Mutating an antibody against ExbD

The target is the biopolymer transport protein ExbD from an unclassified Janthinobacterium, possibly a single domain: MFTIKAIIKDDVNVQIDGKNFTSRQEIVNKLSNLLKNYPDAALHIEADSNVYFRAIGNIIYASQQVGVPKKNISITTPEGSIFK

The starting antibody Fv, numbered sequentially along each chain, is: VH: EVQLLESGPELVRLGASVKVSCKASGYTFTDYLMYWVKQSHGKSLEWIGYIDIDNELVSYNQKFKGKATLTVDKSSSTAFMHLNSLTSEDSAVYYCARSMIEGGYYEAMDYWGQGTSVTVSS VL: DIVMTQAAPSVPVTPGESVSISCRSSKSLLDSSGDNLLYWFLQRPGQSPQLLIYRGSNRASGVPDRFSGSGSGTAFTLRISKVEAEDVGVYYCMQALLLPLTFGGGTKLDVK

Structure prediction before any mutation:
């Protein structure tokens, strides 16, 4: 199963494939293109100890819009998983 | 008209569990986050977590991880909070609250339920 | 976690006077978009909290213009001009920059 890795480093940026995205629509477009090639892809979200509310909200919203199943979404921090 | 209607007061024993419900009406339930907030008597508000209704992903305040479980039933537009292994510290009023959406961002809570009083007795 | 501090636990006020309520955060709440992720709520006696101010200075729908928010970064103020009897309650600030979301300890407005 292909895994899309999204990294949250600051309050607005989400990094996917080494590129930064700062808006919901940019993230939706990126994920949609990846799902065309990998329709069952998993989404793994990494955050550091600073878990930015807006950045997480944007990537979660985008995953809904493109249809990533909830069972395929994971979020981790250095302290371990904080989401179910 | 947006409305969040919580279940009624609970008197429960030490070590038991309780499930609080929050029925939403007047808006598209799946477009919003649902927050849960605890208010102990004479104390401030504590954020328990939120659930993203559409994908059912939950973010917990670490303080409440293992204590609270957030779920939803989309077909009835109802959010739930389950509290396990109750102690006297769990006696509080528990609120559900909807995210405000502004400028493409989820914001703080704009509409709140009326609160559910949970009293844990020995 | 970001600690939110409201130094005054209560403030007495006479109807018609103005009052200011302070809130400080342990970390700057100014995000890279230029928004202060600071929110004010009022909890009237026996009621649920009500959103008053979002993003530091914006009044929520239906909130009278006698309520205004100001400040940036780590220091914020809620001002209530021409206080009315219905303004009695506890005022809470909250931050939404980092999870977990955190509230101040509250400031009771005691309207005499």
């Amino acid at each position: 199963m292909f895994t899309i890795k999204a990294i949250i480093k600051d309050d607005v940026n989400v990094q996917i494939d080494g590129k930064n995205f700062t808006s919901r629509q940019e993230i939706v477009n990126k994920l949609s293109n990846l799902l065309k090639n990998y329709p069952d892809a998993a989404l793994h979200i990494e955050a550091d100890s600073n878990v930015y509310f807006r950045a997480i909200g944007n990537i979660i919203y985008a995953s809904q819009q493109v249809g990533v199943p909830k069972k395929n979404i994971s979020i981790t921090t250095p302290e371990g998983s904080i989401f179910k | 008209e947006v409305q969040l209607l919580e279940s009624g007061p609970e008197l429960v024993r030490l070590g038991a569990s309780v499930k609080v419900s929050c029925k939403a009406s007047g808006y598209t339930f799946t477009d919003y986050l649902m927050y849960w907030v605890k208010q102990s008597h004479g104390k401030s508000l504590e954020w328990i977590g939120y659930i993203d209704i559409d994908n059912e992903l939950v973010s917990y305040n670490q303080k409440f991880k293992g204590k609270a479980t957030l779920t939803v039933d989309k077909s009835s537009s109802t959010a739930f909070m389950h509290l396990n292994s109750l102690t006297s510290e769990d006696s509080a009023v528990y609120y559900c609250a909807r995210s405000m959406i502004e400028g493409g961002y989820y914001e703080a809570m704009d509409y709140w339920g009326q609160g559910t009083s949970v009293t844990v007795s020995s | 976690d970001i600690v939110m501090t409201q130094a005054a636990p209560s403030v007495p006020v006479t109807p018609g006077e103005s009052v200011s309520i302070s809130c400080r955060s342990s970390k700057s709440l100014l995000d890279s978009s230029g928004d202060n992720l600071l929110y004010w709520f009022l909890q009237r006696p026996g009621q649920s909290p009500q959103l008053l101010i979002y993003r530091g200075s914006n009044r929520a729908s239906g909130v009278p213009d006698r309520f205004s928010g100001s400040g940036s970064g780590t220091a914020f103020t809620l001002r209530i001009s021409k206080v009315e009897a219905e303004d009695v309650g506890v005022y809470y600030c909250m931050q939404a920059l980092l999870l977990p979301l955190t509230f101040g300890g509250g400031t009771k407005l005691d309207v005499k």

All structures and binding effects here are computed predictions, not measurements.

Heavy Y105, in CDR-H3, rests against target R54. Is Y105F predicted to raise affinity, lower it or leave it alone? Raise it, so this design replaces the start as the reference. The phenylalanine keeps R54 and adds target N58. Without a hydroxyl to accommodate, the ring probably settles more easily against these side chains.

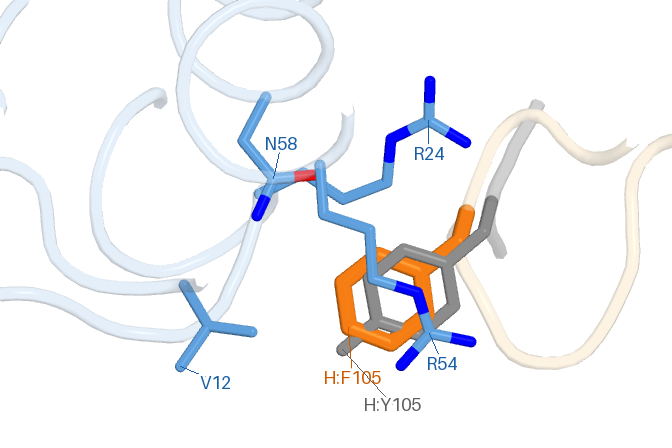
Heavy Y105F near target R54 and N58, with the old side chain gray, the new one orange and target residues blue. Throughout, dashed lines are the polar contacts of just the one model drawn; the text goes by what most predictions agree on, which may be fewer bonds.

Light L98, in CDR-L3, touches target N50 and Y52. Quick check on L98F: predicted gain, loss or wash? A large loss. The ring has the same partners, but light A96 loses target F53. Extra bulk may disturb a loop whose backbone hydrogen-bonds to the target on either side of this position.

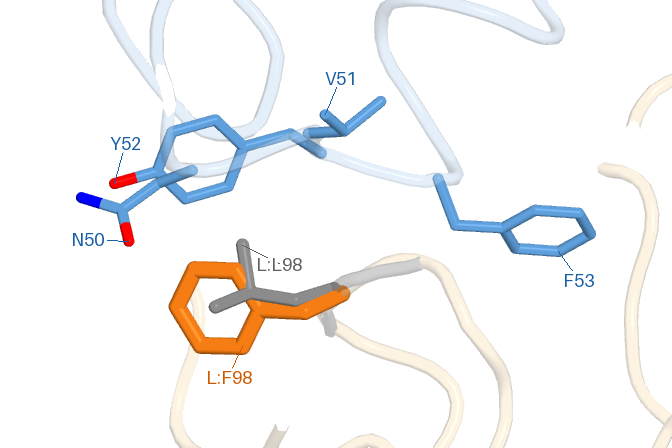
Light L98F beside target N50, V51, Y52 and F53.

Heavy Y106 lies against target F53 and G57. If we swap in Y106W, does the modelled grip change? Yes, it weakens. Tryptophan adds contact and a hydrogen bond with target Y61, while heavy D52 loses target I60 and heavy F105 loses target N58. The larger ring may gain its contacts at its neighbours' expense.

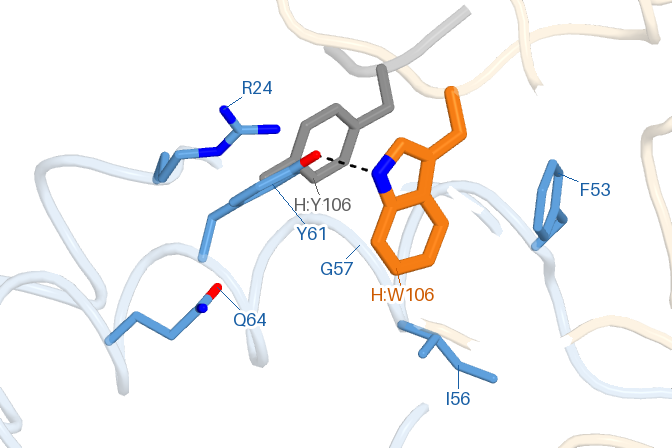
Heavy Y106W with target F53, G57 and Y61.

Heavy D52, in CDR-H2, touches target I60, while heavy G103 has no steady partner. Is a design with both D52L and G103T predicted to bind less well than the reference? No, it binds better, and both mutations carry forward. Leucine contacts target I60 and Q64, heavy D54 and N55 gain backbone hydrogen bonds with Q64, and threonine just grazes target R54. Removing a charge beside the nonpolar I60 plausibly helps, but neither mutation is tested alone.

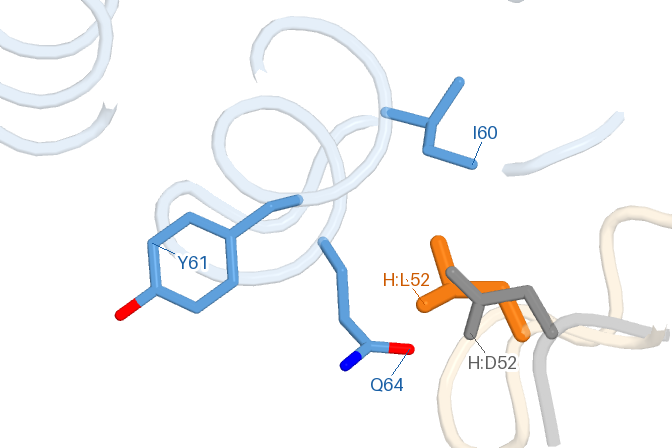
Heavy D52L near target I60, Y61 and Q64.

Light R55, in CDR-L2, sits close to target R54, another positive charge. How should we class R55I for predicted affinity: enhancing, reducing or neutral? Strongly reducing. Isoleucine hardly reaches R54, heavy Y50 loses target I60, and heavy Y106 loses target F53. The arginine may help organise the surrounding loops, which could outweigh any repulsion.

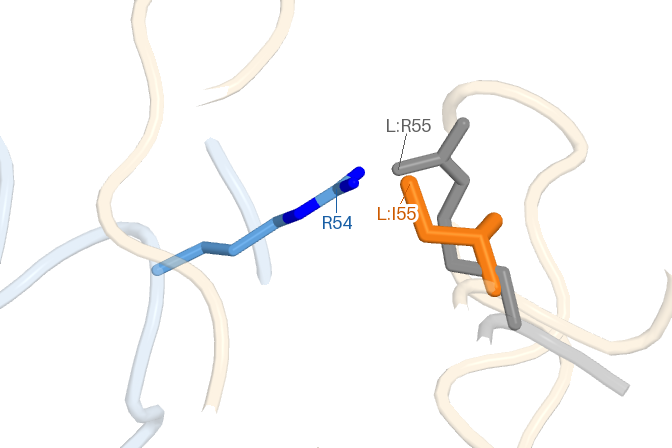
Light R55I next to target R54.

In the current reference, heavy Y106 touches target F53, G57 and Y61. Is Y106F a computed gain, loss or wash? A loss. Phenylalanine keeps F53 and Y61 but drops G57, perhaps because it sits a little differently. The hydroxyl removal favored at heavy 105 does not transfer next door.

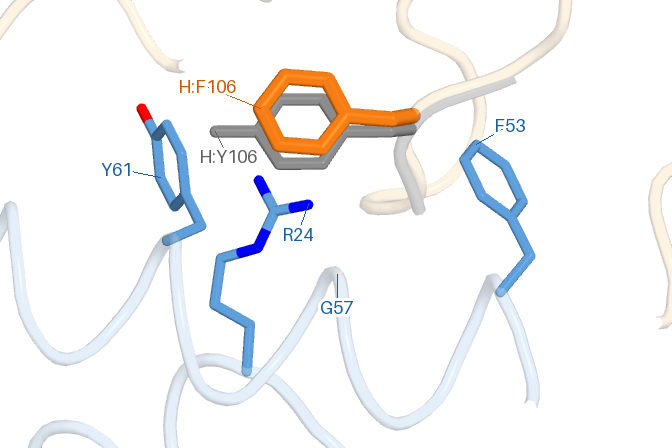
Heavy Y106F with target F53, G57 and Y61.

Heavy N55 hydrogen-bonds to target S63 and has a backbone hydrogen bond with target Q64, which it also leans on. Would N55L be expected to hold the target any differently? Yes, much more weakly. Leucine touches target Q64, K70 and I73, but those hydrogen bonds vanish, as does the one between heavy D54 and Q64. Nonpolar contact seems a poor substitute for polar pairing at this end of the target helix.

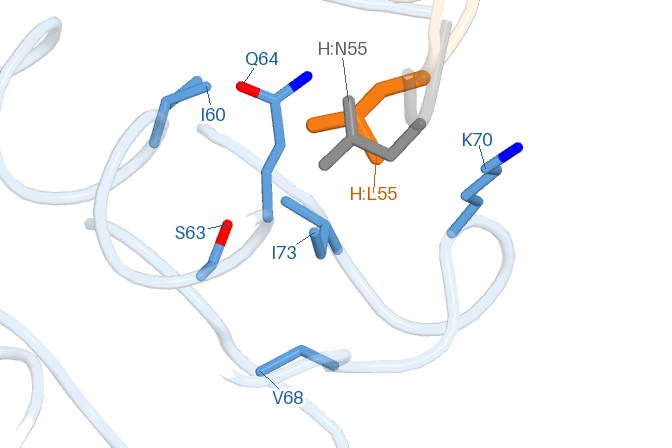
Heavy N55L among target S63, Q64, K70 and I73.

Back at heavy Y106, which contacts target F53, G57 and Y61, is Y106V predicted to bind less well than the reference? No, about as well, though the reference stays. Valine keeps the same partners. Heavy L33 gains target Y61 and heavy Y35 gains target F53, perhaps offsetting the lost salt bridge between heavy E107 and target R54. Neither ring nor hydroxyl appears essential, and the contacts do not fully explain why valine outdoes phenylalanine and tryptophan.

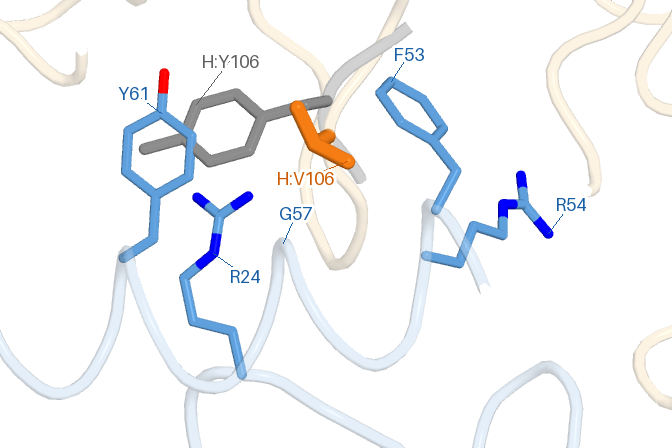
Heavy Y106V near target F53, R54, G57 and Y61.

Light A96, in CDR-L3, touches target F53. Does A96F count as enhancing, reducing or neutral for predicted affinity? Roughly neutral, so alanine stays. The new ring still meets only F53. That target residue is already well surrounded, so more bulk may have little left to cover.

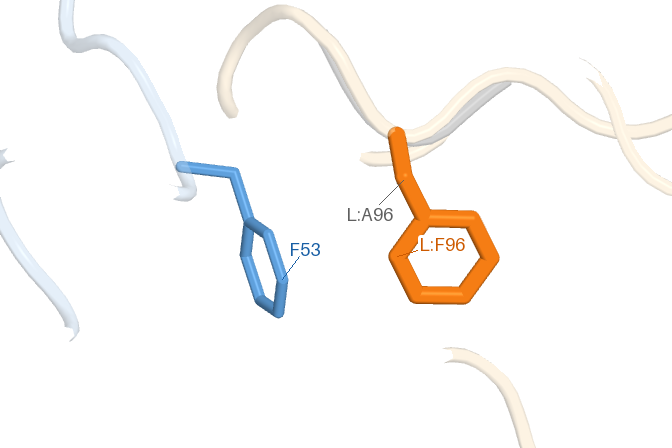
Light A96F beside target F53.

Heavy S59, in CDR-H2, sits against target F83. What is the prediction for S59R: gain, loss or wash? Loss. Arginine hydrogen-bonds to the backbone of target N50 and touches target I82 in place of F83. Meanwhile heavy Y50 loses target I60, and heavy L52 and D54 lose interactions with target Q64. The long side chain seems to shift how the whole loop sits.

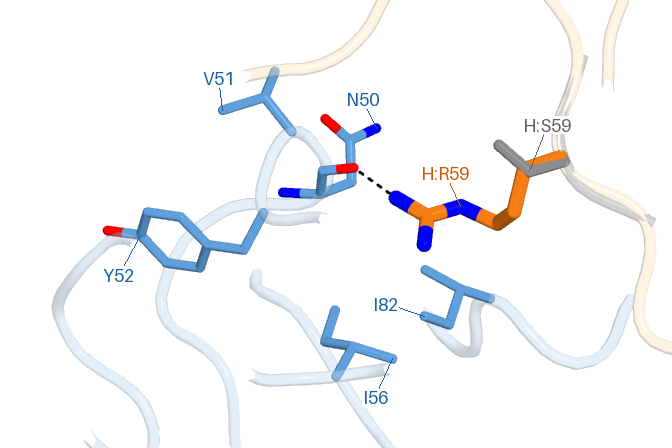
Heavy S59R near target N50 and I82, with the old binder laid onto the new pose.

Heavy L52 contacts target I60 and Q64. If we swap in L52I, does the predicted hold change? Yes, it loosens. Isoleucine keeps only I60, and heavy D54 and N55 lose their backbone hydrogen bonds with Q64. The two side chains are equally large, so branching nearer the backbone is the likely problem.

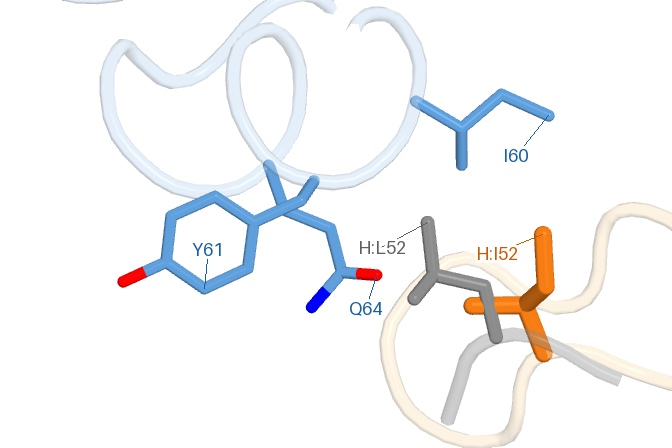
Heavy L52I with target I60, Y61 and Q64.

Starting again from heavy L52 against target I60 and Q64, is L52R expected to bind less well than the reference? Yes, far less well. The prediction settles on no reliable binding arrangement, so new contacts cannot be read from it. A long, charged side chain may be hard to bury beside I60.

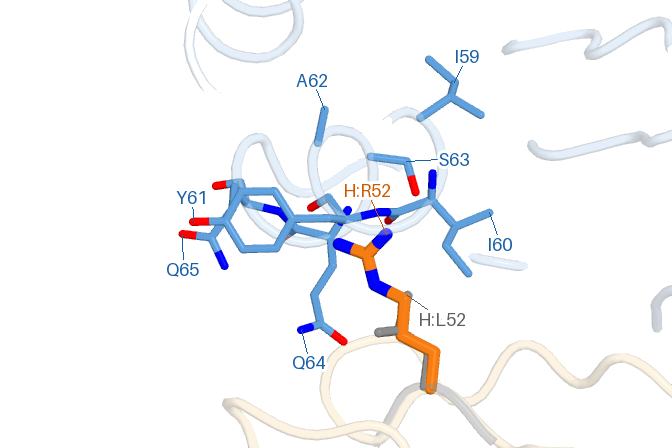
Heavy L52R laid onto the earlier design's pose, near target I60, Y61 and Q64.

Heavy D54 touches target Q64 and shares a backbone hydrogen bond with it, while heavy F105 contacts target V12, R54 and N58. Are D54E and F105W together predicted to enhance affinity, reduce it or be neutral? About neutral, and neither is kept. Tryptophan keeps the same partners and glutamate still touches Q64, though heavy 54 and 55 both lose their hydrogen bonds with it. Each mutation could be harmless, or their effects could cancel.

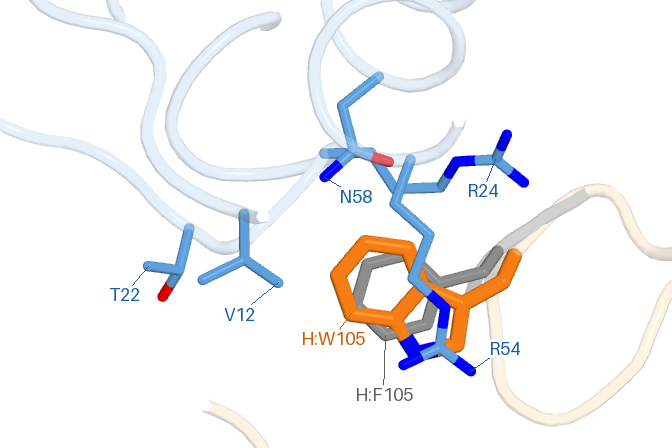
Heavy F105W near target V12, R54 and N58.

Heavy L52 still lies against target I60 and Q64. Is L52F a modelled gain, loss or wash? A gain, and it becomes the reference. Phenylalanine gives up Q64 but spans target G57, I60 and F83, and the hydrogen bonds from heavy D54 and N55 survive. A flat, nonpolar ring probably fills this patch better than leucine, without isoleucine's early branch or arginine's charge.

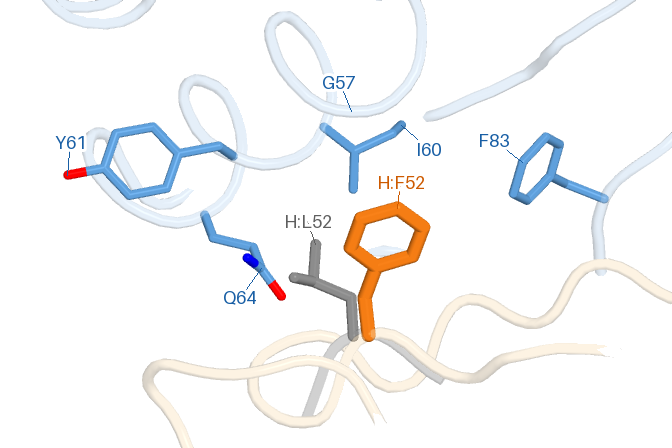
Heavy L52F with target G57, I60, Q64 and F83.

Heavy L57, also in CDR-H2, touches target I60, K70 and F83. Would the binder be predicted to hold on differently with L57E? Yes, less firmly. Glutamate contacts target I60 and I73 and forms a salt bridge with target K84. However, heavy V58 loses its backbone pairing with K84, and both heavy 57 and Y50 lose F83. The salt bridge apparently cannot pay for those losses and for a charge among nonpolar neighbours.

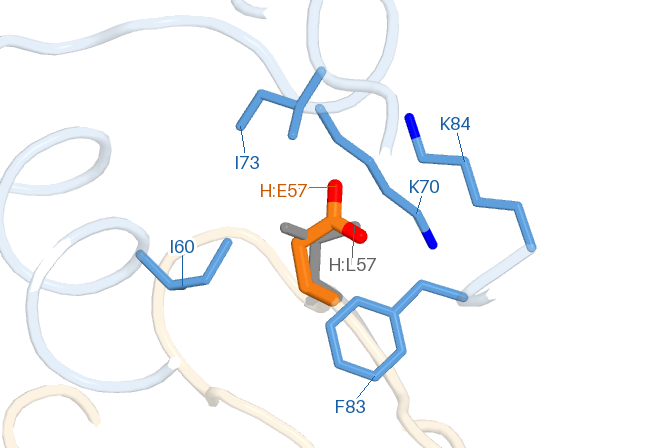
Heavy L57E among target I60, K70, I73, F83 and K84.

The best design overall carries heavy D52F, G103T and Y105F, with the light chain unchanged. It is predicted to bind far better than the start, and its interface is modelled with confidence: VH: EVQLLESGPELVRLGASVKVSCKASGYTFTDYLMYWVKQSHGKSLEWIGYIFIDNELVSYNQKFKGKATLTVDKSSSTAFMHLNSLTSEDSAVYYCARSMIETGFYEAMDYWGQGTSVTVSS VL: DIVMTQAAPSVPVTPGESVSISCRSSKSLLDSSGDNLLYWFLQRPGQSPQLLIYRGSNRASGVPDRFSGSGSGTAFTLRISKVEAEDVGVYYCMQALLLPLTFGGGTKLDVK

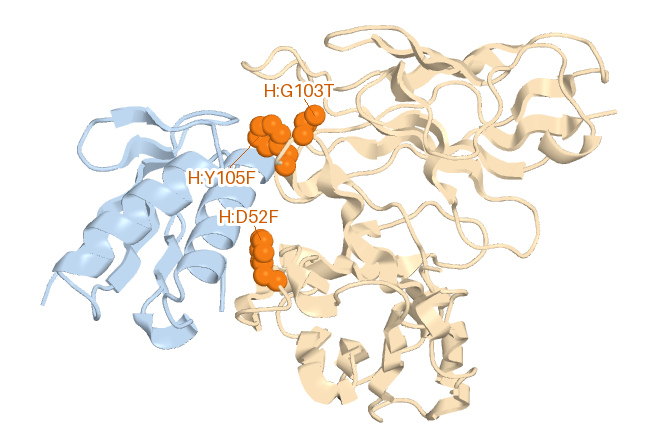
The final complex, with the target pale blue, the binder pale orange and side chains that differ from the start as orange spheres.

For this target, the predictions favor nonpolar cover over G57, I60 and F83, supplied by phenylalanine at heavy 52 and leucine at heavy 57. They also favor phenylalanine at heavy 105, against target V12, R54 and N58. Target F53 is surrounded by heavy Y35, Y50 and Y106 and light A96, L99 and L101. Tyrosine or valine serves at heavy 106, and enlarging light 96 brings no clear benefit.

Around those patches, the favored designs keep polar partners. Heavy D54 and N55 hydrogen-bond with target Q64, while heavy E107 and light D31 and D35 form salt bridges with target R54, although no mutation tests these bridges directly. Backbone pairing ties light L97 and L99 to target F53 and V51, and heavy V58 to target K84.

The predictions argue against arginine or isoleucine at heavy 52, leucine at heavy 55, glutamate at heavy 57, arginine at heavy 59, phenylalanine or tryptophan at heavy 106, and phenylalanine at light 98. They also favor keeping light R55 over isoleucine, despite the like charge nearby.